# Reshaping a minibinder against an iron-only hydrogenase system regulator

The starting design was a 93-residue minibinder: SLEELKRELREYLRALDEAEVTGRIPKKYSFELTVTRGPDEIEKPIAYYTPNGSNIGYPFPAGGRELSPEERRIFRRHVREMKRLIRMVLENN

Its target was an iron-only hydrogenase system regulator from an Armatimonadota bacterium, or possibly one domain of it: MGKRIVVGVHVKKREQEAPRIQQILTEFGTNIRTRLGLHPTEGEHATTGLILLEMVGPESRIEEMENKLRLIEGVTVNRMEFET

The binder's first strand paired with the target strand around R35 to H39, while its two helices lay against target residues including L36, L38, L50, L52 and M80. All structures and outcomes here were computed, not measured. Each mutant was built on the best design so far and compared with it.

## 1. G57P

Binder G57, in a loop, had no lasting contact with the target. The proline mutant ranked about the same. Proline made no steady contact either, which probably explains the indifference.

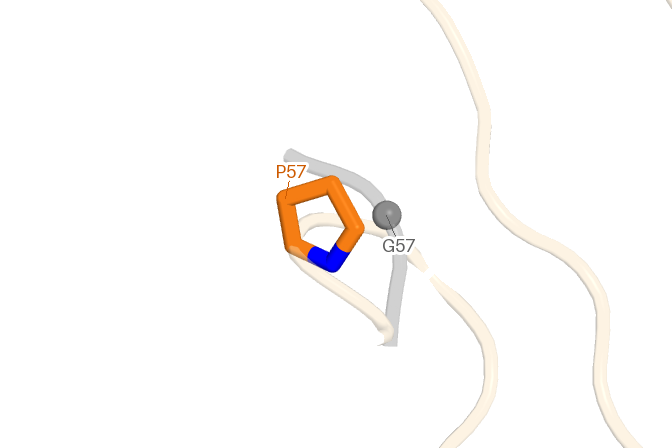
G57P, with the old residue gray and the new orange; target residues, blue in other close-ups, are too distant to appear. Only one of the repeated predictions is pictured each time, with dashes for its possible hydrogen bonds; the discussion ignores those that don't recur across predictions.

## 2. E32L and N92A

Binder strand residue E32 paired with the backbone of target G37, and loop residue N92 rested on target F82. The prediction hardly moved. Leucine kept the pairing, which needs no particular side chain, and alanine touched target M80 and F82. Binder S30 lost its side-chain hydrogen bond to target H39.

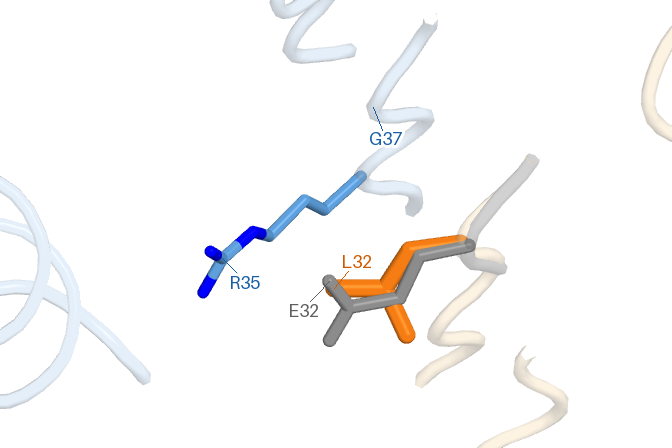
E32L beside target R35 and G37.

## 3. L85R

L85, on the binder's second helix, nestled against target V6, T34 and L52. Arginine ranked far worse. It retained only the T34 contact, and neighboring binder R84 lost its salt bridge to target E54. A charged group was probably a poor match for this hydrophobic patch.

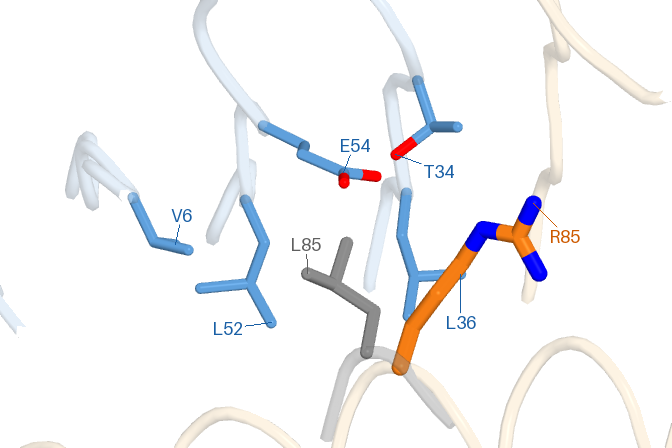
L85R among target V6, T34, L36, L52 and E54.

## 4. L2K and P39R

L2, on the binder's first helix, touched target M80, while binder loop residue P39 had no steady partner. This mutant came out roughly level. Neither new side chain held a contact, suggesting that the packing at the helix tip was dispensable.

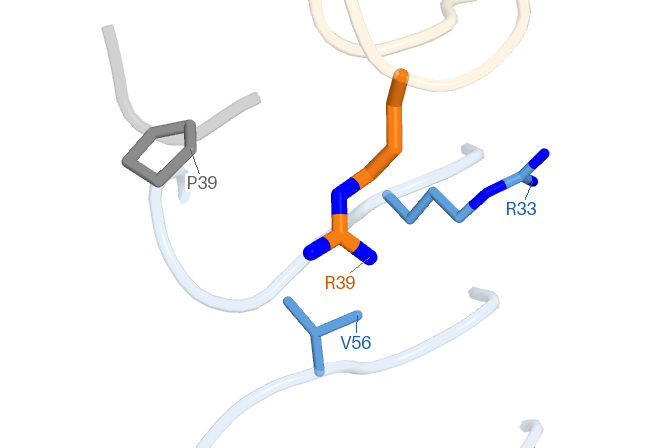
P39R near target R33 and V56, with the old binder laid onto the new pose.

## 5. L5M

Binder L5, in the first helix, lay against target L50. Methionine ranked better, and the substitution was carried forward. It kept that contact and also reached target M80, while binder M88 gained contact with target R4. The longer, flexible side chain may have spanned the hydrophobic surface more fully.

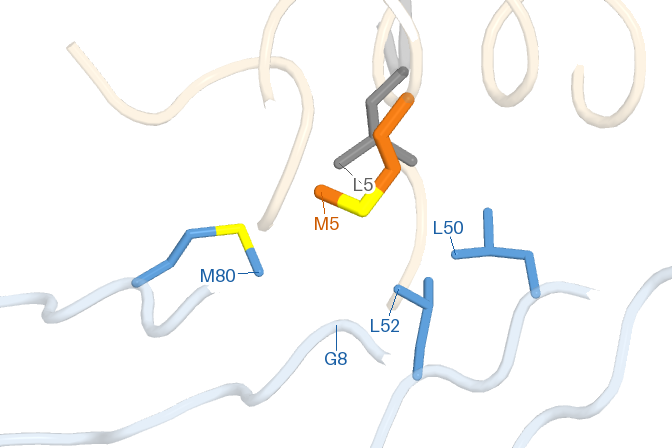
L5M with target G8, L50, L52 and M80.

## 6. K28G and S30A

Binder loop residue K28 hydrogen-bonded through its backbone to target T41 and leaned on target E42. Binder S30, in the first strand, bonded to target H39 through both backbone and side chain. The pair came out ahead in the prediction and joined L5M in the best design so far.

Both positions kept their backbone bonds, and alanine still lay against H39, but the lysine's E42 contact and the serine's side-chain bond disappeared. The binder's first helix gained contacts from L2 to target N78, M5 to target G8 and E8 to target H10. Smaller residues may have let the binder settle differently, though neither substitution was tested alone.

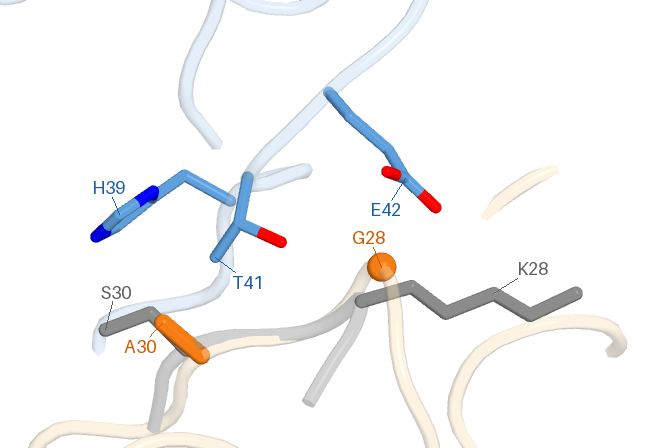
S30A and K28G alongside target H39, T41 and E42.

## 7. N92Y

Near the binder's end, N92 touched target F82. Tyrosine left the ranking essentially unchanged. It spread across target M80, E81 and F82 and hydrogen-bonded to the backbone of that glutamate, so a broader contact here brought no evident benefit.

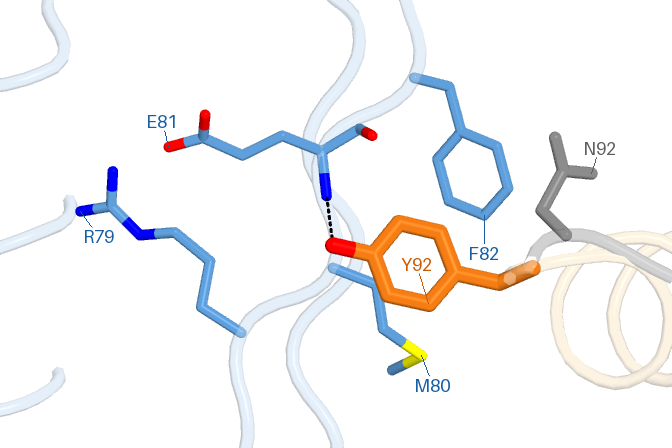
N92Y against target R79, M80, E81 and F82.

## 8. T34R

Binder strand residue T34 paired with the backbone of target R35. The mutant ranked neither clearly higher nor lower. Arginine preserved the pairing and lay along R35, where added packing may have offset repulsion between the positive charges.

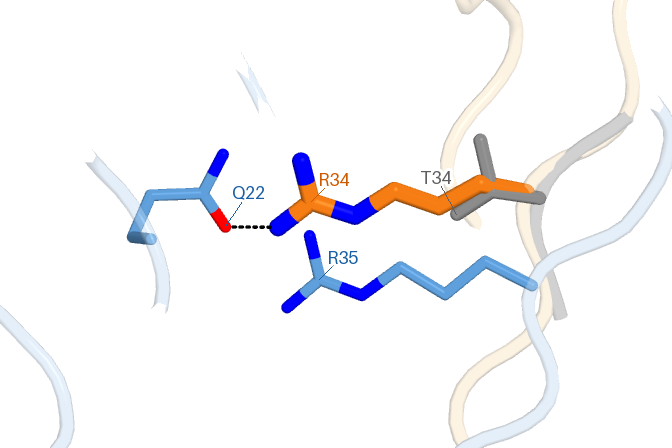
T34R near target Q22 and R35.

## 9. T34R and T36I

Binder T34 paired with target R35, and binder loop residue T36 hydrogen-bonded to the backbones of target I32 and R33. Together, the substitutions ranked about level with the best design so far. Arginine again sat against R35. Isoleucine lost the I32 bond but kept the R33 pairing and rested against that residue, perhaps in compensation.

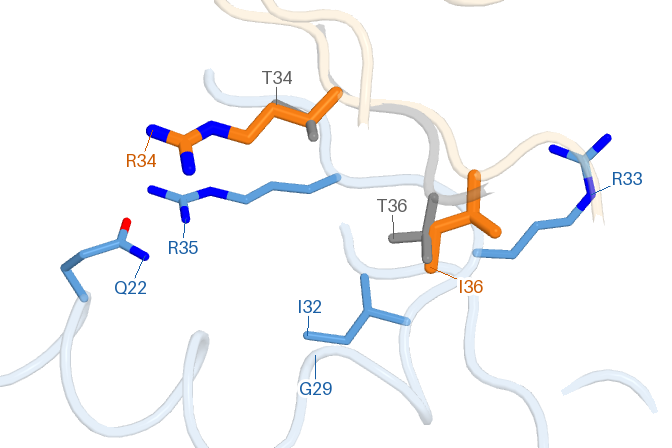
T34R and T36I with target Q22, G29, I32, R33 and R35.

## 10. T36I and N92Y

Binder T36 bonded to target I32 and R33, while binder N92 met target F82. The result was another near tie. Isoleucine traded the I32 hydrogen bond for packing against target G29 and I32, and tyrosine again covered target M80 to F82. Gains and losses may have balanced.

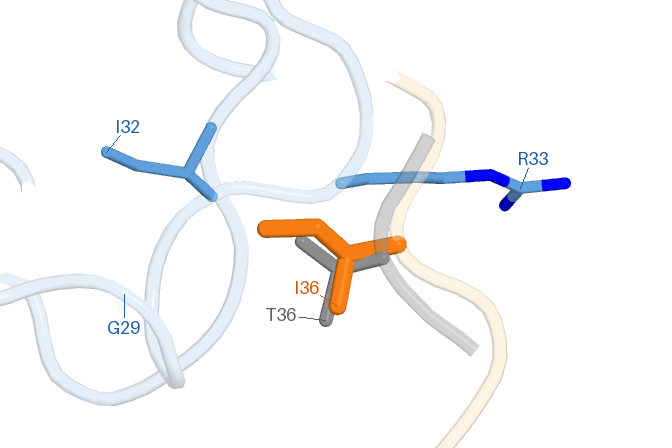
T36I beside target G29, I32 and R33.

## 11. E43L and V89N

Binder loop residue E43 formed a salt bridge with target R35, and V89, in the second helix, touched target M80. This mutant fell far behind in the prediction.

Leucine contacted target L25, G29 and I32, while asparagine sat among target V6, L52 and M80. Binder M5 also lost its hold on M80. Removing the salt bridge, placing a polar amide among hydrophobic residues, or both could explain the drop.

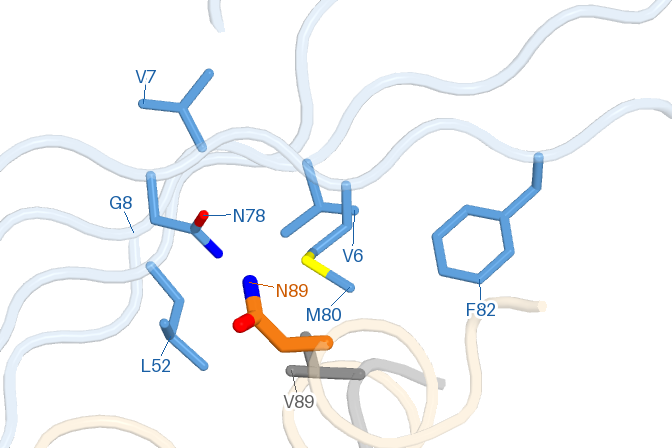
V89N amid target residues including V6, L52, M80 and F82.

## 12. A30L

Binder A30 paired with and rested against target H39. Leucine ranked lower, although it kept both interactions. The first helix lost its contacts with target N78, G8 and H10, but so had mutant 8 without penalty. Extra bulk may have been unwelcome, though the contacts did not establish why.

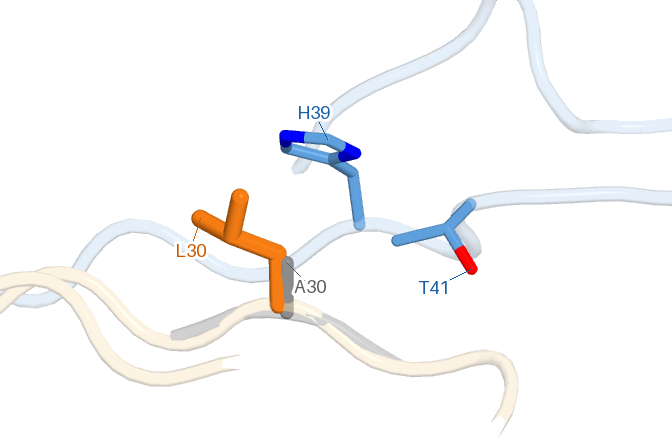
A30L next to target H39 and T41.

## 13. R84M and L85V

On the binder's second helix, R84 formed a salt bridge with target E54 near target R4, and L85 touched target V6, L36 and L52. The double substitution ranked worse. Methionine found no steady partner, and the shorter valine no longer reached V6. Either loss might have been responsible.

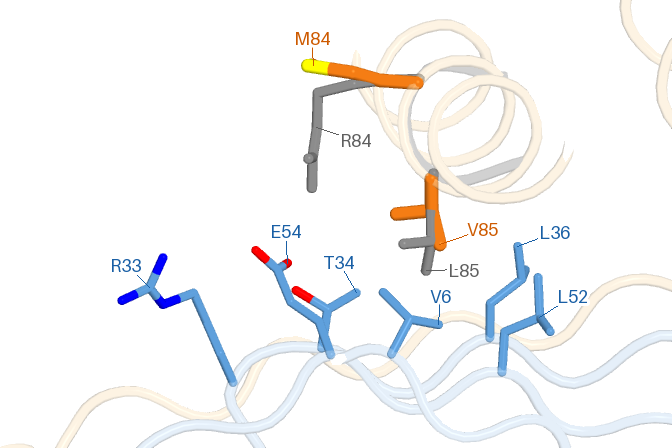
L85V and R84M facing target residues including V6, L36, L52 and E54.

## 14. F31K and E32D

In the binder's first strand, F31 lay against target L38 and E32 paired with target G37. The mutant ranked far lower. Lysine held no contact, aspartate only grazed target G37 to H39, and the binder shifted its pose. Lost aromatic packing and aspartate's low preference for strands could each have disturbed the pairing.

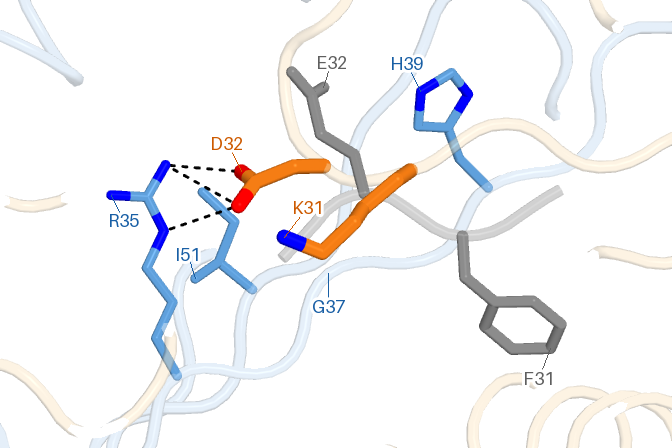
E32D and F31K with target R35, G37, H39 and I51, the old binder overlaid on the new pose.

## 15. T36I

Binder T36, bonded to the backbones of target I32 and R33, was now replaced alone. Isoleucine came out behind. It kept the R33 pairing and touched I32, but lacked the hydroxyl to bond to it. That loss may have mattered, yet mutants 9 and 10 tolerated it, so any cost apparently depended on context.

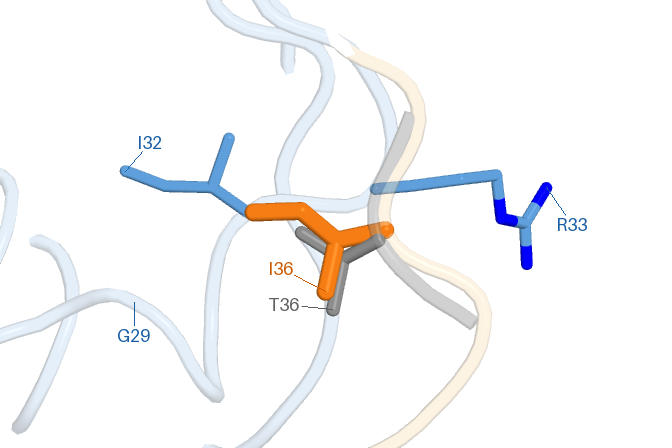
T36I with target G29, I32 and R33.

## 16. Y12R and G28H

Y12, on the binder's first helix, covered target L38 and H39 and bonded to the latter's backbone. Binder G28 made backbone bonds to target T41. These substitutions ranked far worse.

Arginine bonded to the backbone of target L38 and touched L38 and P40, while histidine kept the T41 bonds and added one to target E42. Target H39, however, lost the tyrosine's contacts, its packing with binder A30 and its hydrogen bond with binder Y48. That disruption plausibly outweighed the gains, though neither substitution could be singled out.

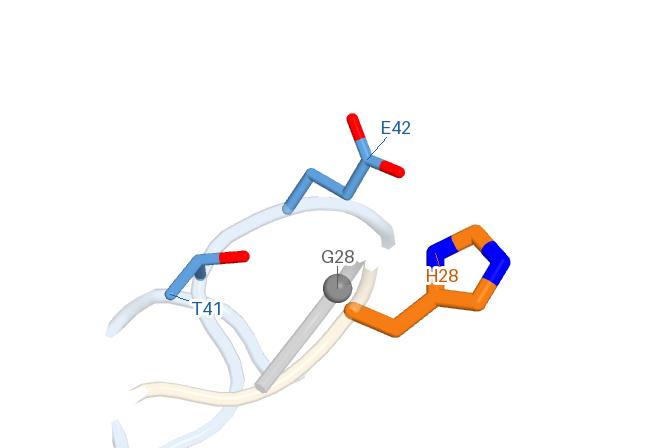
G28H beside target T41 and E42.

## What this target wants from a binder

The best design overall carried L5M, K28G and S30A, and ranked far better than the start, with a confidently predicted interface: SLEEMKRELREYLRALDEAEVTGRIPKGYAFELTVTRGPDEIEKPIAYYTPNGSNIGYPFPAGGRELSPEERRIFRRHVREMKRLIRMVLENN

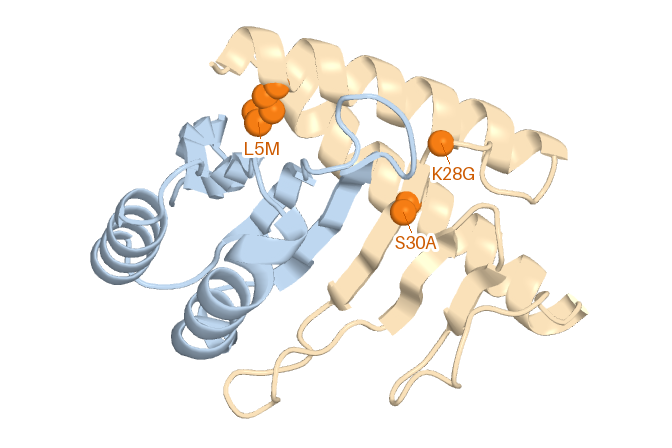
The final complex, with the target pale blue, the binder pale orange and side chains that differ from the start as orange spheres.

The predictions favor a binder whose positions 28, 30, 32, 34 and 36 pair through their backbones with target T41, H39, G37, R35 and R33. Glycine at 28 with alanine at 30 suited this edge, and threonine was the safer choice at 36.

They also favor hydrophobic cover for the target's sheet: binder M5 on target L50 and M80, binder L85 on target V6, L36 and L52, and probably binder V89 on target M80. The binder's aromatic Y12 and F31 beside target L38 appear worth keeping, as do salt bridges from binder E43 and R84 to target R35 and E54, although these residues were changed only in double mutants.

The predictions argue against positive charge at binder position 85 and bulk at 30 and, less certainly, against polar replacements at 12, 31 and 89 or aspartate at 32. The substitutions tried at 2, 34, 39, 57 and 92 made little difference, even when they added contacts.